Student: What chemical problem does this site pose? The target is a tetratricopeptide repeat protein from Gammaproteobacteria, and the binder is a 93-residue minibinder.
Target sequence: MSAPHLVVDKQAAEQGDSSAQNELGVRYADGEDVPQNDRIAAIWLRKAAEQGNPSAHLNLGGVYERGQGVPQDYKLAYVWYSIATANGTIFGKTSQDNVAKKLTPAELAAAQTLAAQYFEKYQPKQ
Starting binder: SKELKEKIEKEILKLKKEFEEKAKKIKDLDEKKKLKLKLVKEVVKVIKKHADPKDKELRWDLFMAFLRRSSAFEDVLKNPKRAEELKKIVKNL

Predicted complex (target, then binder):
């Protein structure tokens, strides 16, 4: 099949479906059925993460940790991984702890403050 | 190294595509889920084959990059028994 699931995902993603937005972001990061593009991937993953999609929190953390389509930023990686951890996402805490080791105490404190703000702001919308 | 990381990721992607093609031929949902867990085991073997066991950060990074790019991850998140199986598979990375 010439990627019928891509067509459905794009339509749903444009209509605001956060699961479709996350899947579309993953597709662009992988280059599956689309030309690989980290910048487009990050845009879709952020849209999903800001709607409270649990997979997108973990994925966006990885995007910042690796600098994929955005400048590498261990503080923002920590922030998104912290939200994934707080929502019980598997491997969120391990990812959070690993990037915490790359932060100074001052950076970690700032990231924790920002994580609390983002956690309140970016919960799933009903 | 960057070159080693890219080489390992290309091998993982090849495995993923092979297993996804197999999964398309399977009608039973439970068999598909078992195939997805088998893929995870094979990815861990590739990582262990090529990445130094002392470089746990690299091993974890390679694994999480794979997992984040997999539809199987969503299924695992919804099923506590499958999540425990996944944790056991990766315990010794």
């Amino acid at each position: 099949m010439s990627a019928p699931h891509l067509v459905v995902d794009k339509q749903a993603a444009e209509q605001g479906d956060s699961s479709a937005q996350n899947e579309l972001g993953v597709r662009y990061a992988d280059g599956e059925d689309v030309p690989q593009n980290d910048r487009i991937a990050a845009i879709w993953l952020r849209k999903a993460a800001e709607q409270g999609n649990p997979s997108a929190h973990l994925n966006l953390g990885g995007v910042y940790e690796r600098g994929q389509g955005v400048p590498q930023d261990y503080k923002l990686a920590y922030v998104w991984y912290s939200i994934a951890t707080a929502n019980g996402t598997i491997f969120g805490k391990t990812s959070q702890d690993n990037v915490a080791k790359k932060l100074t105490p001052a950076e970690l404190a700032a990231a924790q403050t920002l994580a609390a703000q983002y956690f309140e702001k970016y919960q799933p919308k009903q | 190294s960057k070159e080693l990381k890219e080489k390992i990721e290309k091998e993982i992607l090849k495995l993923k595509k092979e297993f996804e093609e197999k999964a398309k031929k399977i009608k039973d949902l439970d068999e598909k889920k078992k195939l997805k867990l088998k893929l995870v085991k094979e990815v861990v073997k590739v990582i262990k084959k090529h990445a130094d066991p002392k470089d746990k950060e690299l091993r974890w990074d390679l694994f999480m990059a794979f997992l984040r790019r997999s539809s199987a991850f969503e299924d695992v998140l919804k099923n506590p028994k499958r999540a425990e199986e996944l944790k056991k598979i990766v315990k010794n990375l």

Tutor: It asks for two kinds of chemistry side by side. The target shows a nonpolar patch, Leu58, Ile90 and Phe91, amid charged residues: acids such as Glu23, Asp30, Glu32 and Glu65, and bases such as Arg66, Lys101 and Lys102. A binder must cover the first with nonpolar side chains and meet the second with opposite charges. Every structure and every effect we discuss is computed from modelled interfaces; none is measured.

Student: Start with W60S plus V76I. In the starting binder, Trp60 packs against the target's Phe91 and Thr94, and Val76 against its Ile90. I need a binder at least as good as the current lead, here the starting design. Does this mutant clear that bar?

Tutor: No, it is predicted to fall far short, so the start remains the lead. The model finds no reliable placement for the mutant, so its new contacts can't be read. Serine is small and polar, so losing tryptophan's broad nonpolar surface may be costly, but the pair doesn't separate the two substitutions.

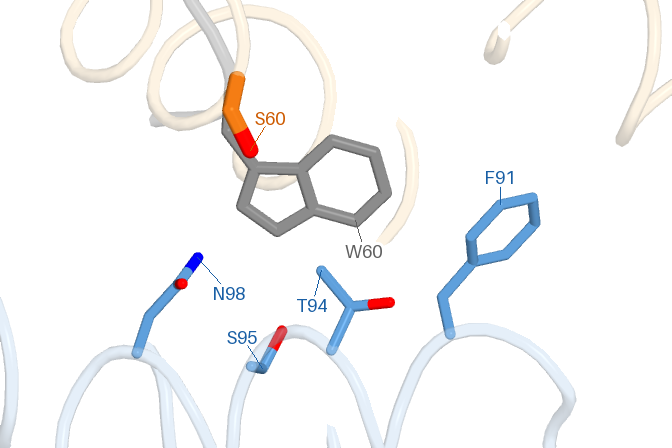
W60S in the binder, with the old side chain in gray, the new one in orange and the target's Phe91, Thr94, Ser95 and Asn98 in blue. In every panel, a dashed line is a polar contact in that particular model; the text counts only contacts that most of the models share.

Student: Next, E20R with L67Y. Glu20 sits near the target's Glu32, a like charge, and Leu67 packs on Phe91. Does this mutant represent an improvement in binding to the target?

Tutor: Yes, a plain improvement by prediction, and it becomes the current lead. Tyr67 now packs on the target's Leu58, Ile90 and Phe91, while Arg20 makes only slight contact with Glu32. The binder's Phe73 loses its contact with Leu58. A larger aromatic on the patch and the removal of a like-charge pair could both help; their shares are unknown.

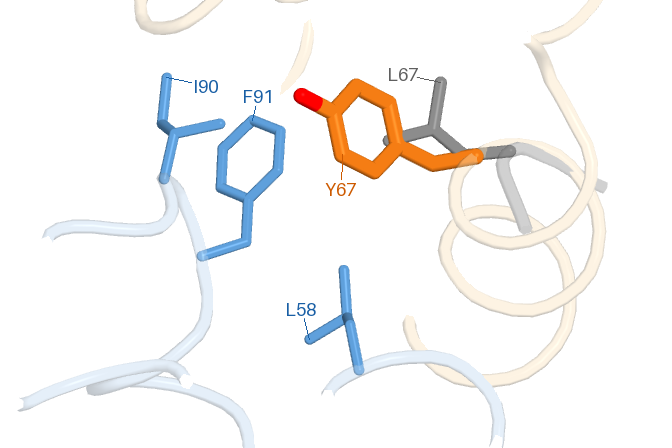
L67Y in the binder, beside the target's Leu58, Ile90 and Phe91.

Student: Now E57R. Glu57 forms a salt bridge with the target's Lys102. Can this mutant out-bind the current lead?

Tutor: No, it is predicted to fall short, and the lead stays. Arg57 finds a new salt bridge with the target's Glu65 but sits near Lys102, and the binder's Glu9 loses its salt bridge with Arg66. The likely cost is placing positive charge beside a lysine.

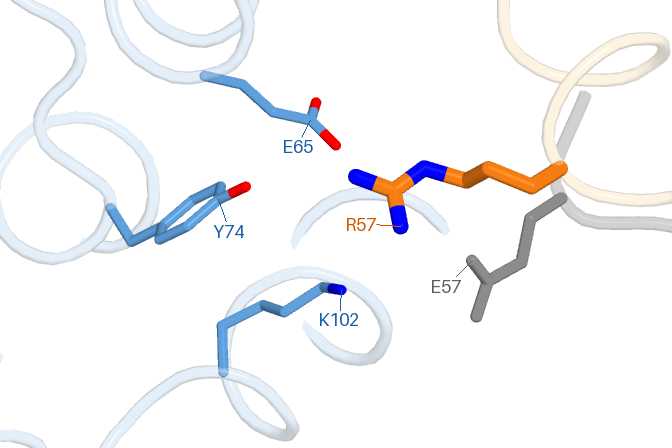
E57R in the binder, beside the target's Glu65, Tyr74 and Lys102.

Student: What about K16R? Lys16 forms a salt bridge with the target's Asp30. Should this substitution go into the affinity-maturation round?

Tutor: Optional; predicted binding is about the same, and the lead is unchanged. Arg16 keeps the salt bridge with Asp30, and the binder's Ser71 gains a hydrogen bond to Glu23. Both side chains are positively charged, which probably explains the tie.

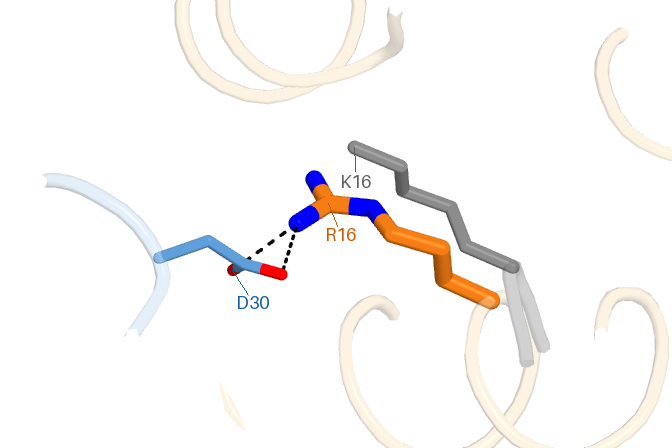
K16R in the binder, beside the target's Asp30.

Student: Then L77S. Leu77 packs on the target's Ile90. Does the change impair binding?

Tutor: No; predicted binding is left about intact, though the lead is kept. Ser77 still touches Ile90, and Ser71 again gains a hydrogen bond to the target's Glu23. Serine offers far less nonpolar surface than leucine, so this contact may matter little.

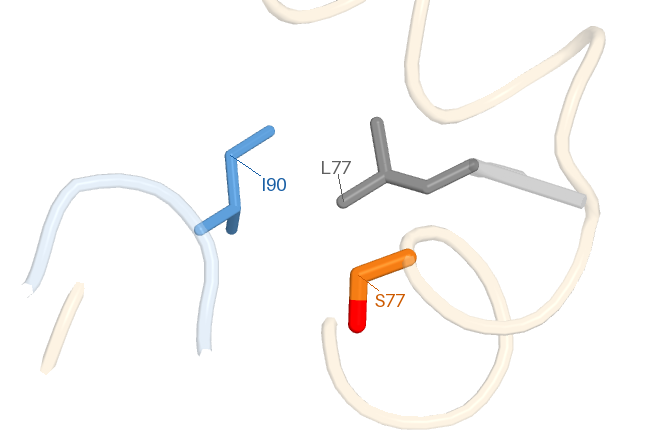
L77S in the binder, beside the target's Ile90.

Student: D61A removes a charge. Asp61 has a salt bridge with the target's Arg66, though it also lies near Glu65, a like charge. Had the designers chosen it, would the binder have held onto the target more firmly?

Tutor: No, less firmly, according to the prediction, so the lead stands. Ala61 has no lasting contact with the target, and Glu9's salt bridge with Arg66 goes too. Alanine cannot pair with an arginine's charge, and that loss seems to outweigh any relief from Glu65.

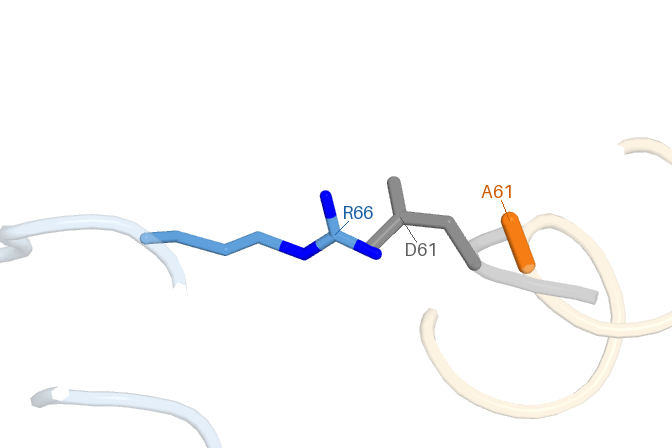
D61A in the binder, beside the target's Arg66.

Student: Consider R68F with R69Q. Arg68 packs on the target's Leu58, Asn59 and Gly62 but lies near Arg66, and Arg69 has a salt bridge with Asp30. I need a binder at least as good as the current lead. Does this one qualify?

Tutor: Yes, it roughly matches the lead in the prediction, but doesn't replace it. Phe68 keeps only Asn59, and Gln69 rests against Asp30 without a salt bridge. Glu74 now packs on the target's Ser19 but loses its hydrogen bond to Ser55, and Glu9 loses Arg66. Relief of the charge repulsion at 68 may offset some losses, though the pair can't show that.

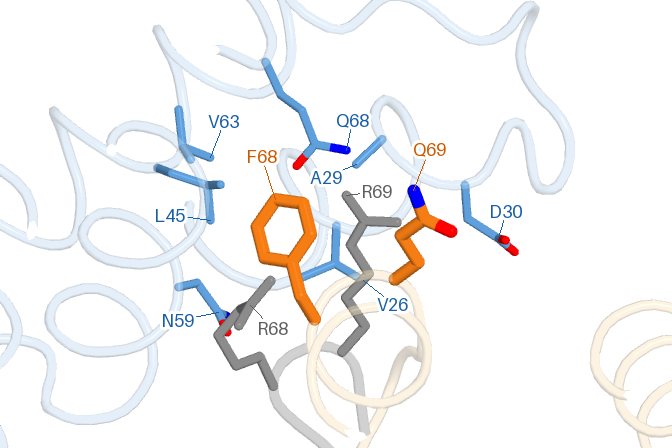
R68F and R69Q in the binder, among target residues including Val26, Ala29, Asp30 and Asn59.

Student: Next is E74N. Glu74 hydrogen-bonds to the target's Ser55. Does this mutant represent an improvement?

Tutor: No; predicted binding is neither clearly better nor worse, and the lead stays. Asn74 keeps the hydrogen bond to Ser55. Both side chains are polar, so the negative charge itself seems to add little here.

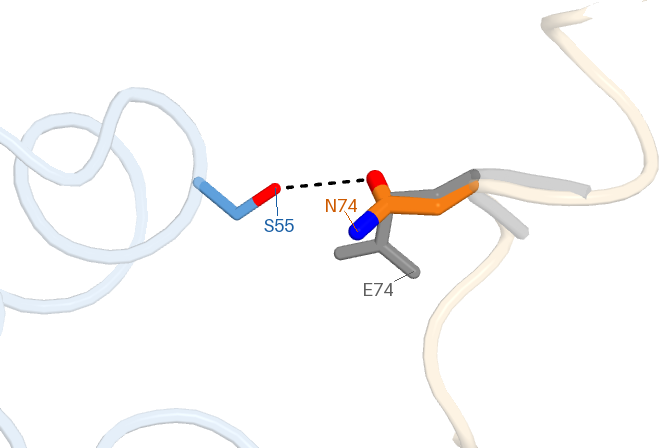
E74N beside the target's Ser55, with the old binder laid onto the new pose.

Student: Y67Q and L86N come together. Tyr67 packs on the target's Leu58, Ile90 and Phe91, and Leu86 on Ile90 and Phe91. Can this mutant out-bind the current lead?

Tutor: No, it is expected to bind less well, and the lead holds. Gln67 and Asn86 each have only marginal contact with Phe91. Phe73 gains Leu58 and Phe91, and Glu57 gains Asn98, but Phe63 loses Phe91, Met64 loses Leu58 and Glu74 loses Ser55. Polar amides probably suit this nonpolar patch poorly, though the two changes aren't separated.

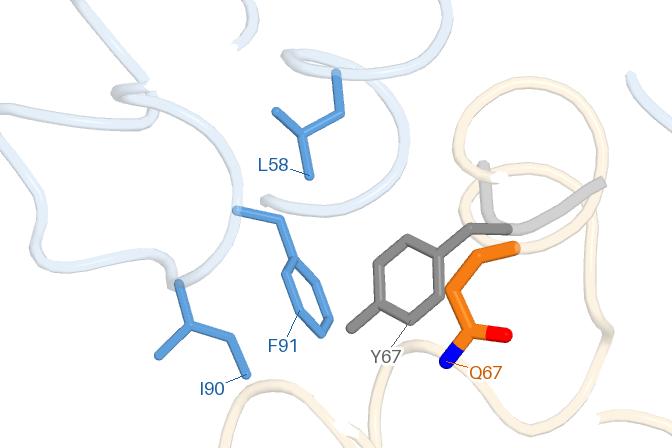
Y67Q in the binder, beside the target's Leu58, Ile90 and Phe91.

Student: V90L is a milder change. Val90 packs on the target's Phe91. Should it go into the affinity-maturation round?

Tutor: Optional; binding is predicted to be about unaffected, and the lead is retained. Leu90 still packs on Phe91, while Glu74 loses its hydrogen bond to Ser55. One nonpolar side chain has replaced another, which likely accounts for the tie.

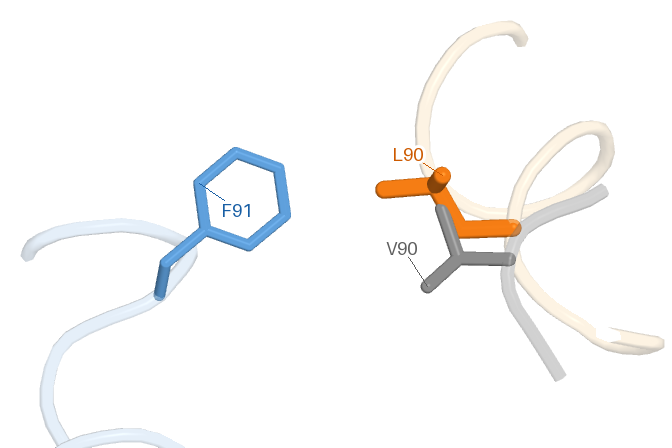
V90L in the binder, beside the target's Phe91.

Student: With M64K, a charge enters the nonpolar area. Met64 packs on the target's Leu58 and Phe91. Does the substitution impair binding?

Tutor: Yes, badly, in the prediction, so the lead is untouched. Lys64 forms a salt bridge with the target's Glu65, and Arg69 gains one with Glu32, but the whole pose shifts and Arg68 loses Gly62. The new salt bridges apparently don't repay the lost nonpolar contacts.

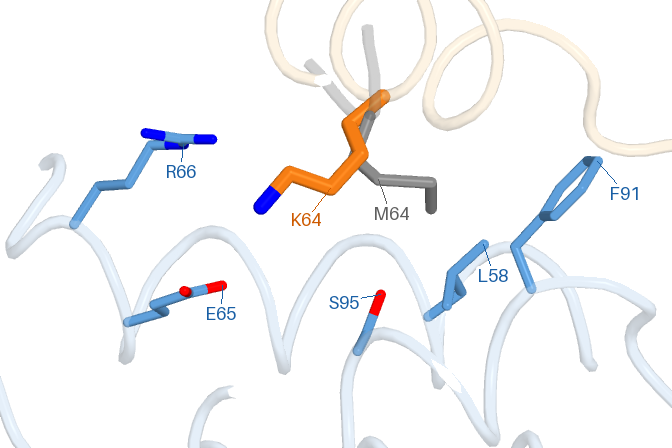
M64K in the binder, beside target residues including Leu58, Glu65 and Phe91.

Student: L62D is different, because Leu62 has no lasting contact with the target. Would the binder have held on more firmly with it?

Tutor: No, much less firmly, by prediction, and the lead remains. Asp62 doesn't touch the target either, and Ser71 even gains a hydrogen bond to Glu23. The contacts don't explain the drop. Leu62 may instead support the binder's own nonpolar interior, where a charge would be unwelcome.

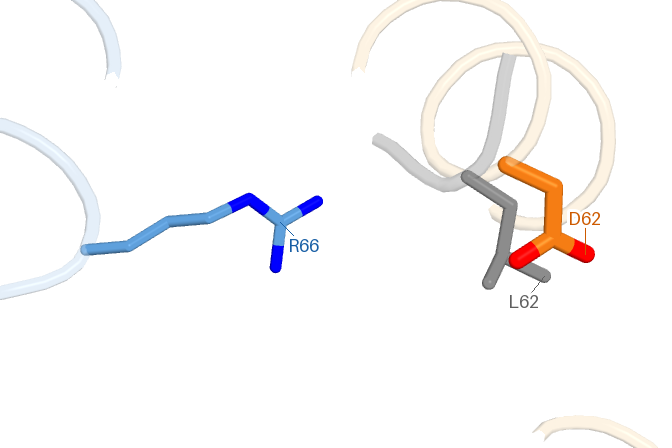
L62D in the binder, with the target's Arg66.

Student: Back to Tyr67, which packs on the target's Leu58, Ile90 and Phe91, this time with Y67V alone. Is the mutant at least as good as the current lead?

Tutor: No, it falls short in the prediction, and the lead stays. Val67 keeps only Phe91, though Ser71 gains its hydrogen bond to Glu23. Valine is nonpolar but smaller and not aromatic, so size or aromaticity seems to count at 67.

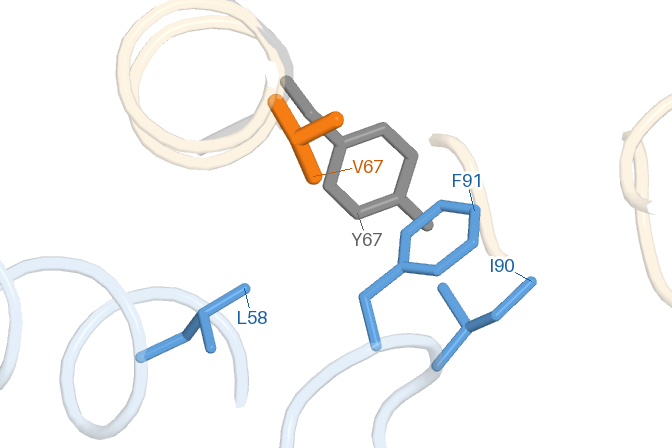
Y67V in the binder, beside the target's Leu58, Ile90 and Phe91.

Student: F63Y and E74Y add two tyrosines. Phe63 packs on the target's Phe91, and Glu74 hydrogen-bonds to Ser55. Is this an improvement?

Tutor: No, a predicted regression, so the lead is kept. Tyr63 still packs on Phe91, but Tyr74 finds no lasting partner, while Arg68 gains a hydrogen bond to the target's Tyr81. The contacts don't settle the cause: V90L also lost the Ser55 bond, without a clear penalty.

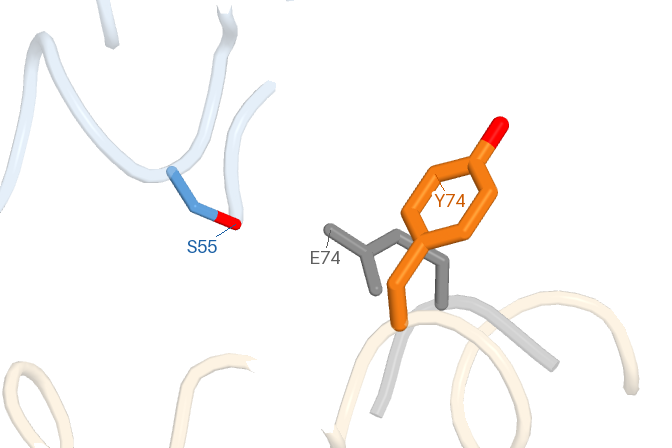
E74Y in the binder, beside the target's Ser55.

Student: Y67S joins R69Y. Tyr67 covers the target's Leu58, Ile90 and Phe91, and Arg69 has its salt bridge with Asp30. Can this pair out-bind the current lead?

Tutor: No, it is predicted to be far weaker, and the lead stands. Ser67 has no lasting contact, and Tyr69 only grazes Val26 and Asn59. Glu9 loses its salt bridge with Arg66, Arg68 loses Asn59, and Lys5 is no longer near Arg66. Serine is too small to replace tyrosine's nonpolar surface, but the share due to R69Y is unknown.

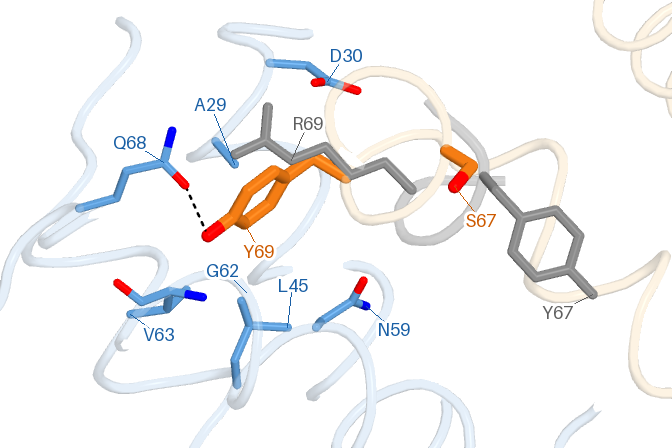
Y67S and R69Y in the binder, among target residues including Ala29, Asp30 and Asn59.

Student: A72G is in a loop, and Ala72 has no lasting contact with the target. Should it go into the affinity-maturation round?

Tutor: Yes; it is predicted to boost binding by a large margin, and it becomes the current lead. The backbone of Gly72 now hydrogen-bonds to the target's Glu23. Arg68 gains a hydrogen bond to the target's Gln68, and Glu74 trades Ser55 for a hydrogen bond to Asn22 and packing on Ser19. Glycine has no side chain beyond hydrogen, which may let the loop settle closer.

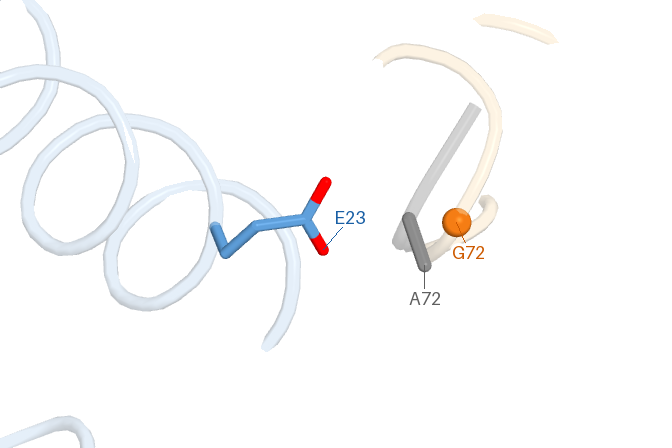
A72G beside the target's Glu23, with the old binder laid onto the new pose.

Student: On that lead, take R68Q. Arg68 packs on the target's Asn59 and Gly62 and hydrogen-bonds to Gln68, but lies near Arg66. Does the substitution impair binding?

Tutor: No, it is predicted to improve binding plainly, and it becomes the current lead. Gln68 hydrogen-bonds to the backbone of the target's Leu58 and to Arg66 and Tyr81. Asp61 adds a backbone hydrogen bond to Arg66, Glu74 packs on Ser55, and Lys5 is no longer near Arg66. A neutral, polar side chain probably suits a spot beside an arginine better than another positive charge.

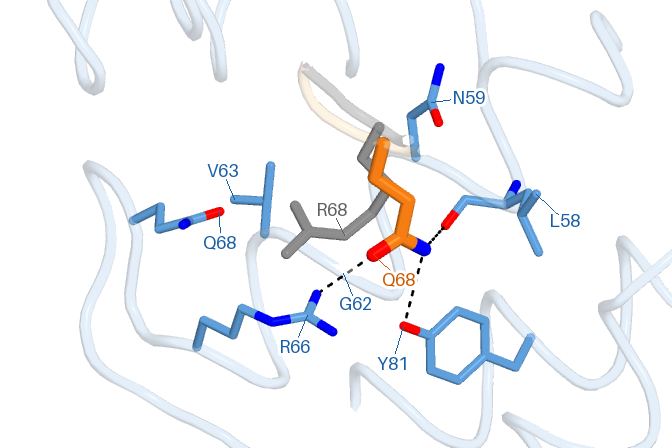
R68Q in the binder, beside target residues including Leu58, Arg66 and Tyr81.

Student: And R69H with L86P? Arg69 now has a salt bridge with the target's Asp38, hydrogen bonds to Gln68 and the backbone of Ala29, and packing on Ala29. Leu86 packs on Ile90 and Phe91. Would the binder have held on more firmly?

Tutor: No, far less firmly, by prediction, so the lead is unchanged. His69 keeps only the packing on Ala29, while Pro86 still touches Ile90 and Phe91. Glu57 moves from Lys101 to Lys102, Glu74 gains contacts with Thr89 and the backbone of Ile90, and Ser71 loses Glu32. Proline often disrupts helices, so either substitution could be to blame.

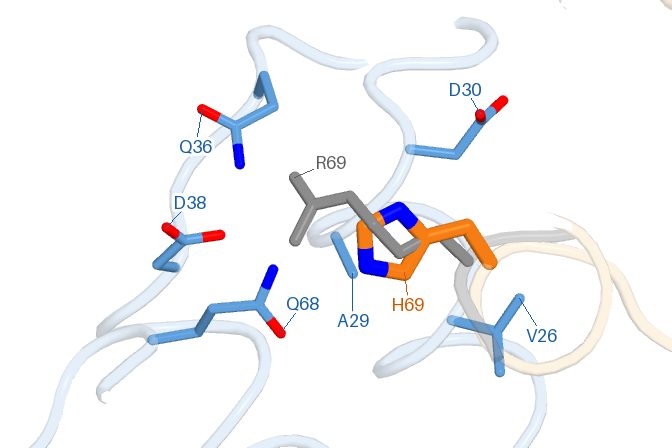
R69H in the binder, beside target residues including Ala29, Asp38 and Gln68.

Student: So which design comes out best?

Tutor: The lead carrying E20R, L67Y, A72G and R68Q, predicted to bind far better than the start.
Best design: SKELKEKIEKEILKLKKEFREKAKKIKDLDEKKKLKLKLVKEVVKVIKKHADPKDKELRWDLFMAFYQRSSGFEDVLKNPKRAEELKKIVKNL

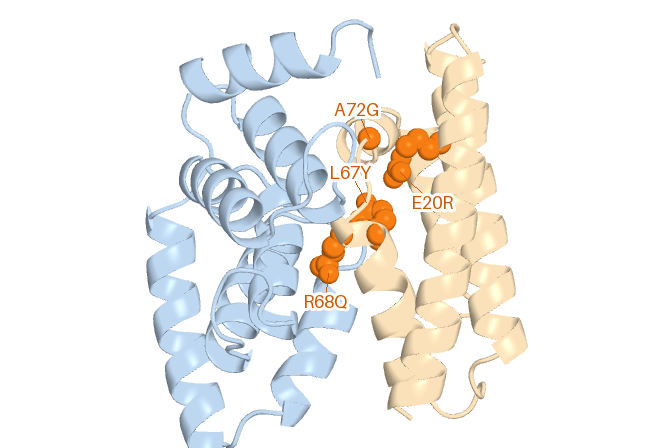
The whole final complex, with the target in pale blue, the binder in pale orange and the side chains that differ from the start as orange spheres.

Student: What does this target want from a binder, then?

Tutor: The predictions favor a nonpolar face over the target's Leu58, Ile90 and Phe91. Position 67 wants a large aromatic: valine alone does worse, and glutamine and serine appear only in weaker pairs. Position 64 wants an uncharged, nonpolar side chain. Trp60 and Leu86 look worth keeping, though they were changed only in pairs.

Around that face, charge should be matched. Acids are favored at 57, near Lys101 and Lys102, and at 61, near Arg66; a base suits 16, facing Asp30. At 68, beside Arg66, neutral glutamine is preferred to arginine. Arg69 is less certain: glutamine was tolerated in one pair, while tyrosine and histidine sat in much weaker ones.

Glycine at 72 is strongly favored, and Leu62 should stay nonpolar even though it doesn't touch the target. Positions 77 and 90 tolerate the single changes tried, as 74 does asparagine. The main things to avoid are charge in the nonpolar patch, positive charge beside the target's bases, and small or polar replacements for Tyr67.